Scientist: The starting design is a 90-residue minibinder against a DinB superfamily protein from Cytophagales.

Target: MQESQRIADQLKRSMEGEAWHGPALLELLADVSAPEAAAHPLPVAHSIWELCLHLNCWQVAVLQRLQGQAMEYAPDEDWPTPPAPTEAAWQQALEQLQYTYRQLQAAILQLPDEQLEQPCPGKNYSLYILLHGLIQHILYHGGQIALLRKALQV

Binder: DDDDDDEDAFALDFFTELGRKNPFGLAAYVLYLQLASAKDEEQVERVMRKARKLLRQSGGASPEEAAETLRIFERVAERRRAKLRRRRRR

The two are predicted to dock like this:
């Protein structure tokens, strides 16, 4: 099995399941309503919706880097403000997150293993580090979402 | 006001649809979110420079789609500048 296939499997487990630890990101989001996503049950923390937009920003940035482009964010540009909290807007955000994930999955599966050691565009570390970093980032924010769900009693 | 909300909804729908088409559209969608969230006019102009660069360098959009996308970016930017100017007067 190629290493890129192993990485793609780990990304799938973090996003769709089955993750080793419990619920994957999309499982955590499945029953969240727009009002719950927009809420700040921990006032100093980001909302579930803000976390989803943030995760999508970084999925897009990683996808761009796999395609040889560097998408750089100035401070706070990776934390967009959610639109008015309609259910339609929330579903649109979830669909975008899922679409970006599917594009990432396809791109990783087509990546020759030899390219994993190549420098990440715009960075001084490899594509291997970038891709595992993305998986770590998804799980890191998945933990925050799980906590916010408990605070909202979802 | 209601006109502002309608234009915000239109722009969100437009960039969401564009983001479902291809990686160029995904980048445009992220730039739109950044533009709509800009905290000062410097951020507006920085994001607009990135948007114009994306639209010039992308081979994935037709000339008509690129022109339409840019027009909508410019309208979002003008509306954001106006909001930021109102906030400074408080």
């Amino acid at each position: 099995m190629q290493e890129s296939q192993r990485i793609a499997d780990q990304l799938k487990r973090s996003m769709e399941g089955e993750a080793w630890h419990g619920p994957a990101l999309l499982e955590l989001l499945a029953d969240v309503s727009a009002p719950e996503a927009a809420a700040h049950p921990l006032p100093v923390a980001h909302s579930i919706w803000e976390l989803c937009l943030h995760l999508n920003c970084w999925q897009v940035a990683v996808l761009q880097r796999l395609q040889g482009q560097a998408m750089e964010y100035a401070p706070d540009e990776d934390w967009p403000t959610p639109p008015a909290p309609t259910e339609a807007a929330w579903q649109q955000a979830l669909e975008q997150l899922q679409y970006t994930y599917r594009q990432l999955q396809a791109a990783i599966l087509q990546l020759p293993d030899e390219q994993l050691e190549q420098p990440c565009p715009g960075k001084n570390y490899s594509l291997y580090i970038l891709l595992h970093g993305l998986i770590q980032h998804i799980l890191y924010h998945g933990g925050q979402i799980a906590l916010l769900r408990k605070a909202l009693q979802v | 006001d209601d006109d502002d909300d309608d234009e915000d909804a239109f722009a969100l729908d437009f960039f969401t649809e564009l983001g479902r088409k291809n990686p160029f559209g995904l980048a445009a969608y992220v730039l739109y979110l950044q533009l709509a969230s800009a905290k000062d006019e410097e951020q507006v102009e920085r994001v607009m420079r990135k948007a114009r660069k994306l639209l010039r360098q992308s081979g994935g959009a037709s000339p008509e789609e690129a022109a339409e996308t840019l027009r909508i970016f410019e309208r979002v930017a003008e509306r954001r500048r106006a909001k930021l100017r109102r906030r400074r007067r408080r």

How does it sit?

Colleague: The structures and binding effects here are all computed, and none is an observation. The binder's second helix lays Leu26, Val30 and Leu33 on a largely nonpolar patch including the target's Val60, Tyr73 and Pro80. Its first helix meets the target helix running through Gln92 and Tyr99, while its third pairs Arg46 and Lys50 with the target's Glu77.

Scientist: Taking that as the baseline, predict the outcome of these binder replacements: leucine 26 to glutamine, alanine 27 to glutamate and valine 30 to alanine.

Colleague: Complex formation is predicted to be strongly disfavoured, with no reliable pose. Leu26 and Val30 both rest against the target's Val60, so making one polar and shrinking the other probably weakens the nonpolar contact, while Glu27 adds a charge nearby.

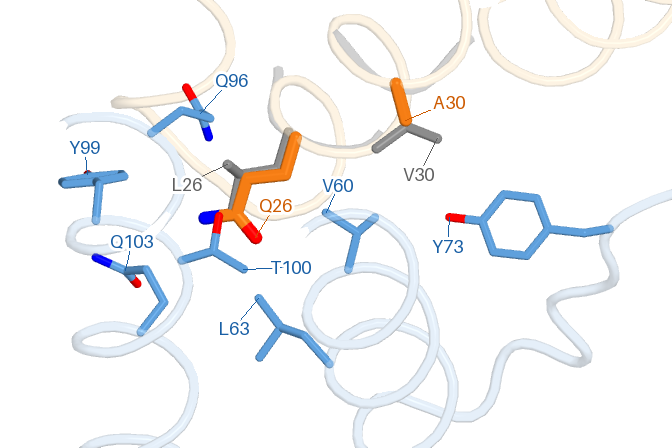
Leucine 26 to glutamine and valine 30 to alanine near the target's Val60, Tyr73 and Tyr99, with old side chains gray, new ones orange and target residues blue. Dashes in these pictures mark polar contacts in a single prediction; a bond that most other predictions lack is treated as absent in the text.

Scientist: Is glycine 19 to leucine, serine 37 to leucine and lysine 50 to asparagine a neutral combination?

Colleague: No, it's predicted to be very detrimental, leaving the placement uncertain. Ser37 hydrogen-bonds to the backbone of the target's Thr81, which a leucine side chain cannot do. Asparagine lacks the charge for Lys50's salt bridge to the target's Glu77. Either loss could matter.

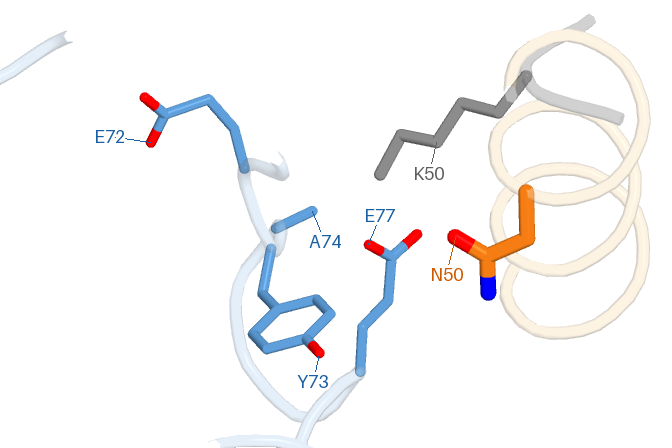
Lysine 50 to asparagine, overlaid on the baseline pose near the target's Glu72 and Glu77.

Scientist: Do arginine 20 to aspartate, tyrosine 29 to phenylalanine and lysine 39 to arginine strengthen the binder's hold?

Colleague: No, predicted binding gets much weaker, and no convincing pose emerges. Arg20 forms a salt bridge with the target's Glu95, which aspartate would repel. That seems likelier to hurt than the two conservative replacements.

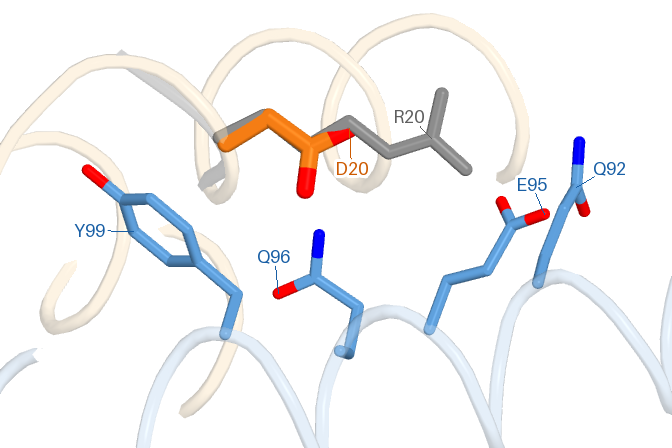
Arginine 20 to aspartate, overlaid on the baseline pose near the target's Glu95 and Tyr99.

Scientist: Is the mutant with lysine 21 to arginine and valine 30 to alanine a weaker or stronger partner?

Colleague: Much weaker, the prediction says, with no dependable pose. Lys21 only grazes the target's Tyr99, whereas Val30 nestles against the target's Cys57, Val60 and Tyr73. Alanine may leave a cavity there, though Arg21 could share the blame.

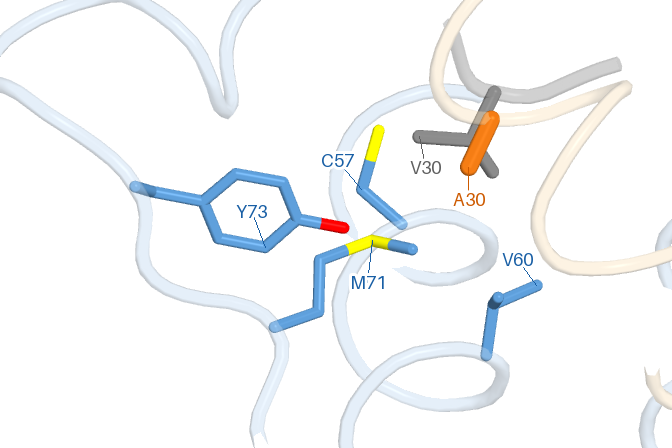
Valine 30 to alanine beside the target's Cys57, Val60 and Tyr73.

Scientist: Claim: with valine 30 to isoleucine and arginine 46 to asparagine, the mutant binds about as well as the baseline. True or false?

Colleague: False; it's predicted to bind far worse. Ile30 keeps valine's partners, but Asn46 loses arginine's contact with the target's Ala74 and salt bridge to Glu77. That points to position 46, without clearing the bulkier isoleucine.

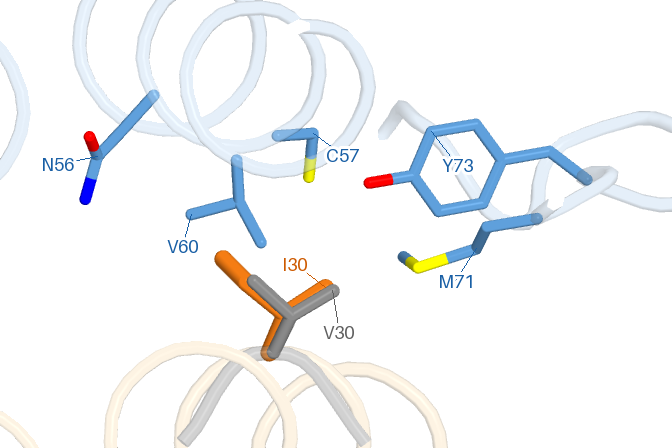
Valine 30 to isoleucine beside the target's Cys57, Val60 and Tyr73.

Scientist: What should proline 23 to alanine and lysine 50 to histidine do to complex formation?

Colleague: It's predicted to be disfavoured. Ala23 only brushes the target's Gln67, where proline sat snugly. His50, shorter and mostly uncharged, gives up both the salt bridge to the target's Glu77 and a hydrogen bond to the Glu72 backbone, which plausibly costs more.

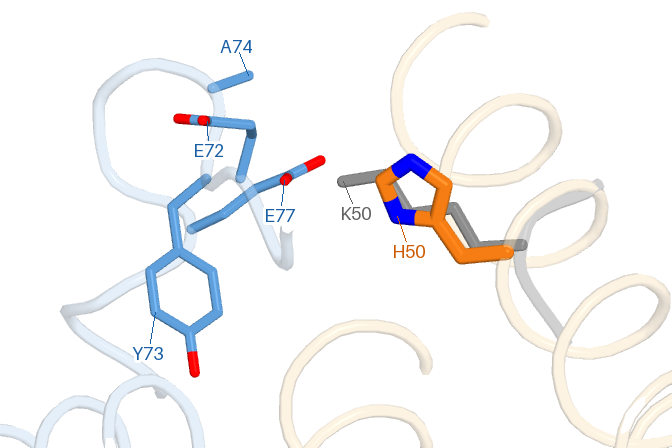
Lysine 50 to histidine near the target's Glu72 and Glu77.

Scientist: Are leucine 33 to glutamine and glutamine 43 to tryptophan neutral together?

Colleague: No, they're predicted to be beneficial, and both enter the baseline. Gln33 stays against the target's Pro80. Position 43 had no consistent partner, but tryptophan's broad ring lies on the target's Asp76 and Glu77, probably supplying the gain. The binder's Val30 and Leu31 also pick up the target's Met71.

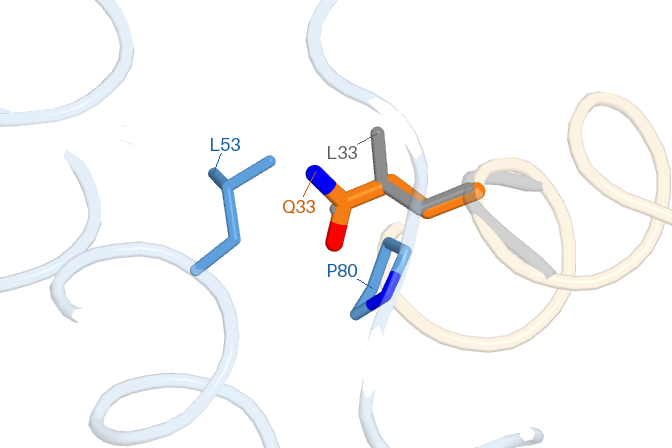
Leucine 33 to glutamine near the target's Leu53 and Pro80.

Scientist: Do alanine 27 to valine, leucine 31 to valine and valine 47 to isoleucine tighten the grip?

Colleague: No, predicted binding stays roughly where it was, so the baseline stands. Val27 adds the target's Gln64 and Ile47 reaches its Glu77, but the shorter Val31 lets go of its Met71. Gains and losses here and elsewhere seem to cancel.

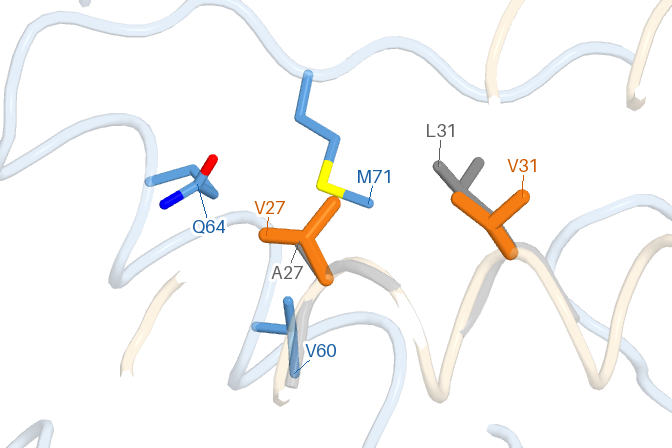
Alanine 27 to valine and leucine 31 to valine near the target's Gln64 and Met71.

Scientist: Weaker or stronger with arginine 20 to histidine and glutamine 34 to glutamate?

Colleague: Far weaker, it appears from the prediction. His20 leans on the target's Tyr99 but loses the Glu95 salt bridge. Glu34 forfeits glutamine's hydrogen bond to the backbone of the target's Glu77 and brings a like charge close to it. Both look ill suited to acidic neighbours.

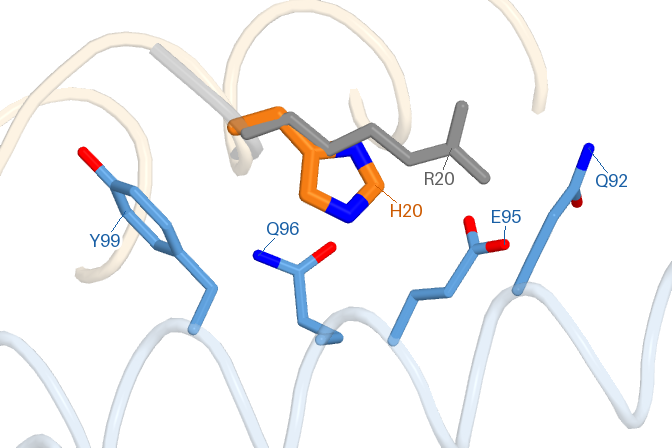
Arginine 20 to histidine near the target's Glu95 and Tyr99.

Scientist: True or false: proline 23 to serine with leucine 26 to alanine binds about as well as the baseline?

Colleague: False; this mutant is predicted to bind better and becomes the baseline. Ser23 keeps proline's contact with the target's Leu63 and adds hydrogen bonds, involving backbone atoms, to its Gln64 and Gln103. Ala26 gives up most of leucine's packing, yet the binder's Ala27 gains the target's Gln64. Smaller side chains may let the helix settle closer, though neither replacement is isolated.

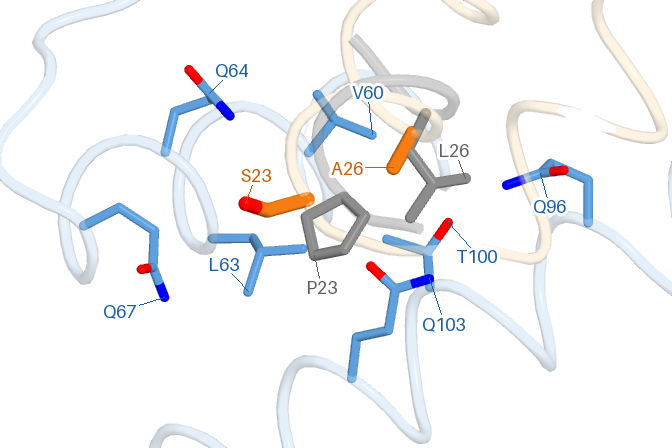
Leucine 26 to alanine and proline 23 to serine near the target's Val60, Leu63, Gln64 and Gln103.

Scientist: Predict the effect of alanine 26 to tyrosine and glutamine 33 to serine.

Colleague: Complex formation is predicted to be heavily disfavoured, and the binder sits differently. Tyr26 now meets the target's Asn56, Cys57 and Val60, while Ser33 moves from the target's Pro80 to Pro83. The ring may be too large for the original fit.

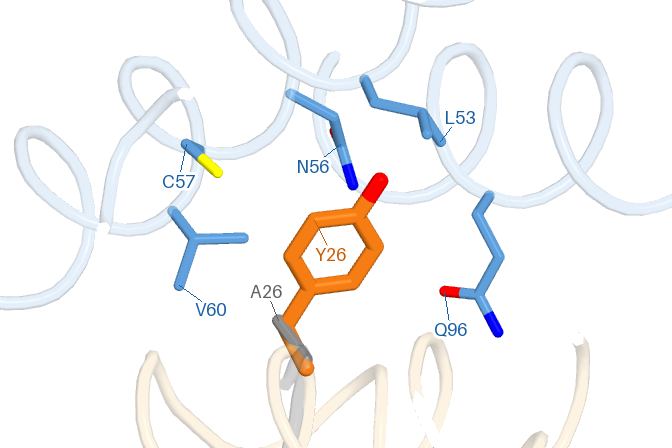
Alanine 26 to tyrosine near the target's Asn56, Cys57 and Val60, with the old binder overlaid on the new pose.

Scientist: Is phenylalanine 24 to aspartate plus glutamine 34 to phenylalanine neutral?

Colleague: No, it's predicted to be severely detrimental, without a trustworthy pose. Phenylalanine's ring cannot supply Gln34's hydrogen bond to the backbone of the target's Glu77. Phe24 has no regular target partner, so any harm there may be indirect.

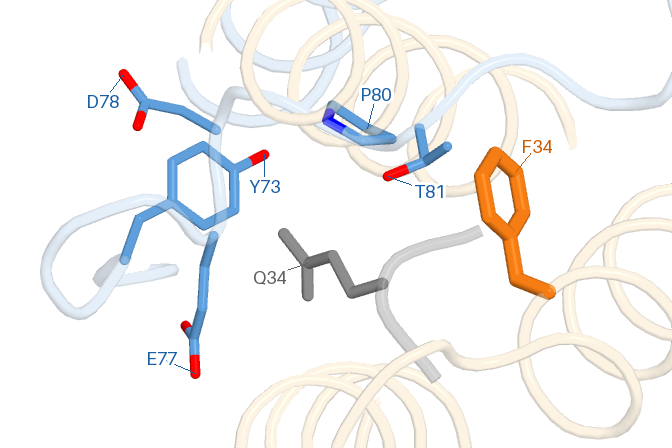
Glutamine 34 to phenylalanine, overlaid on the baseline pose near the target's Tyr73 and Glu77.

Scientist: Do aspartate 13 to asparagine, threonine 16 to glycine and glutamine 33 to leucine strengthen binding?

Colleague: Yes, predicted binding strengthens, and all three join the baseline. Gly16 trades threonine's contact with the target's Gln92 for a backbone hydrogen bond to its Gln96, and the binder's Leu12 gains the target's Pro83 and Gln92. Losing a side chain perhaps lets the first helix approach. Positions 13 and 33 keep their contacts.

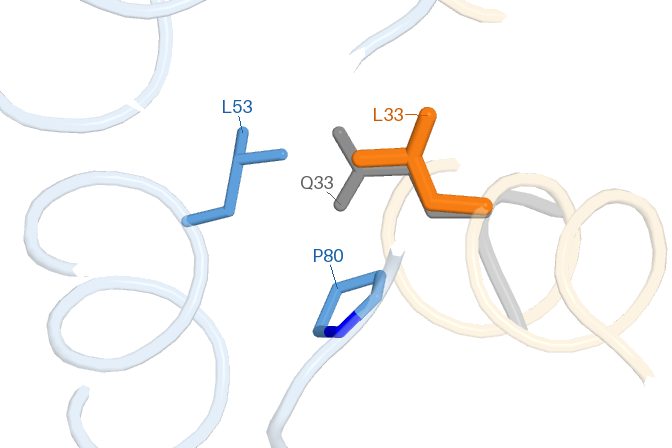
Glutamine 33 to leucine near the target's Leu53 and Pro80.

Scientist: Do leucine 33 to glutamine and threonine 69 to valine make a weaker or stronger partner?

Colleague: Apparently neither, by prediction, so the baseline stays. Both residues at 33 rest on the target's Pro80, and the binder's position 69 makes no lasting contact. This suggests the previous gain came from the first helix.

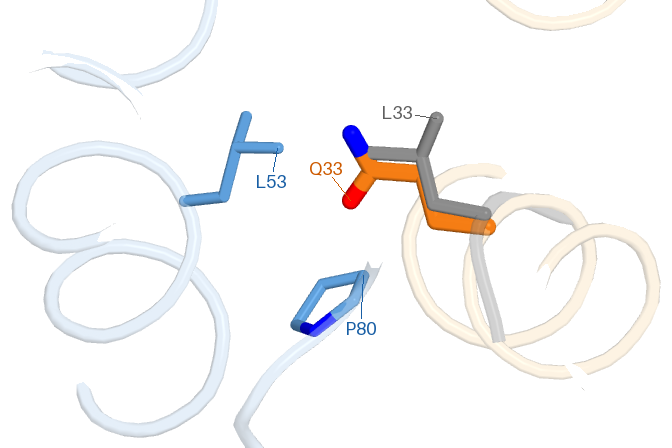
Leucine 33 to glutamine beside the target's Pro80 and Leu53.

Scientist: Claim: leucine 33 to glutamine with serine 62 to threonine matches the baseline.

Colleague: True, they're expected to bind about equally, and nothing is adopted. The binder's loop position 62 doesn't engage the target, and glutamine again seems long enough to cover the target's Pro80.

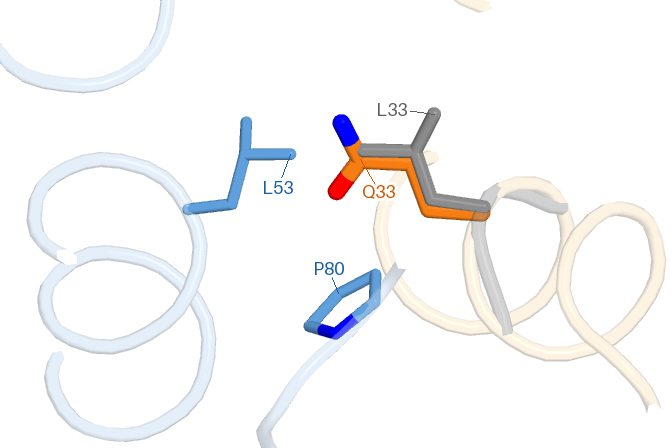
The target's Leu53 and Pro80 with the binder's leucine 33 to glutamine replacement.

Scientist: What's the forecast for lysine 21 to glutamine, leucine 33 to glutamine and glycine 60 to glutamine?

Colleague: They're predicted to leave complex formation essentially unaffected, so the baseline holds. Gln21 drops a backbone hydrogen bond with the target's Tyr99, and the binder's Gln57 leaves the target's Gln69. A salt bridge from the binder's Lys39 to the target's Asp76 may compensate. Gln33 keeps its contact and Gln60 makes none.

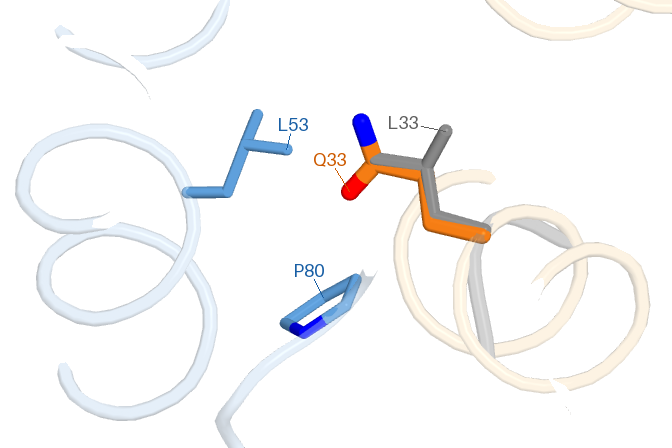
Leucine 33 to glutamine by the target's Leu53 and Pro80.

Scientist: Are lysine 21 to arginine, tyrosine 29 to alanine and lysine 50 to glutamate neutral?

Colleague: No, they're predicted to be highly detrimental, with no credible pose. Alanine removes the ring lying on the target's Gln92 and Gln96, along with a hydrogen bond to Gln92. Glu50 would repel the target's Glu77. Either could suffice, and Arg21 may contribute.

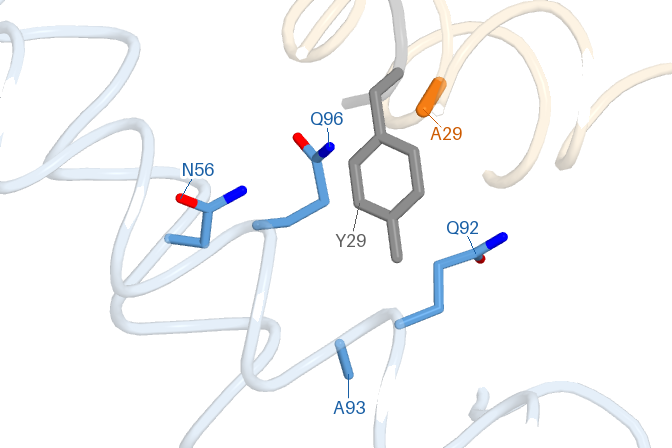
Tyrosine 29 to alanine, overlaid on the baseline pose near the target's Gln92 and Gln96.

Scientist: Which design comes out best overall?

Colleague: The one carrying Asn13, Gly16, Ser23, Ala26 and Trp43, with Leu33 restored. Its modelled interface is confident, and it's predicted to bind far better than the start.

Final binder: DDDDDDEDAFALNFFGELGRKNSFGAAAYVLYLQLASAKDEEWVERVMRKARKLLRQSGGASPEEAAETLRIFERVAERRRAKLRRRRRR

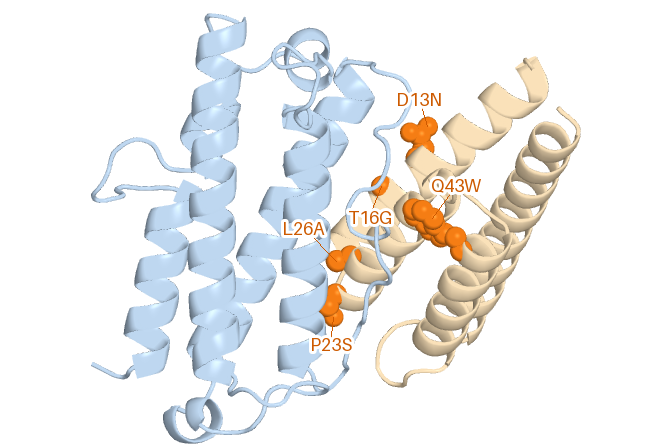
The whole final complex, with the target pale blue, the binder pale orange and side chains that differ from the start as orange spheres.

Scientist: So what does this target want from a binder?

Colleague: The predictions favour long, positive side chains at binder positions 20, 46 and 50, facing the target's Glu95 and Glu77. They favour valine at 30 on the nonpolar patch, tyrosine at 29, and hydrogen-bond donors at 34 and 37 for the target's loop backbone. Tryptophan at 43 and small residues at 16, 23 and 26 accompany the gains, while 33 accepts leucine or glutamine. They disfavour acids near those glutamates, a large ring at 26 and shrinking 29 or 30. Since every mutant combines replacements, these preferences remain inferences.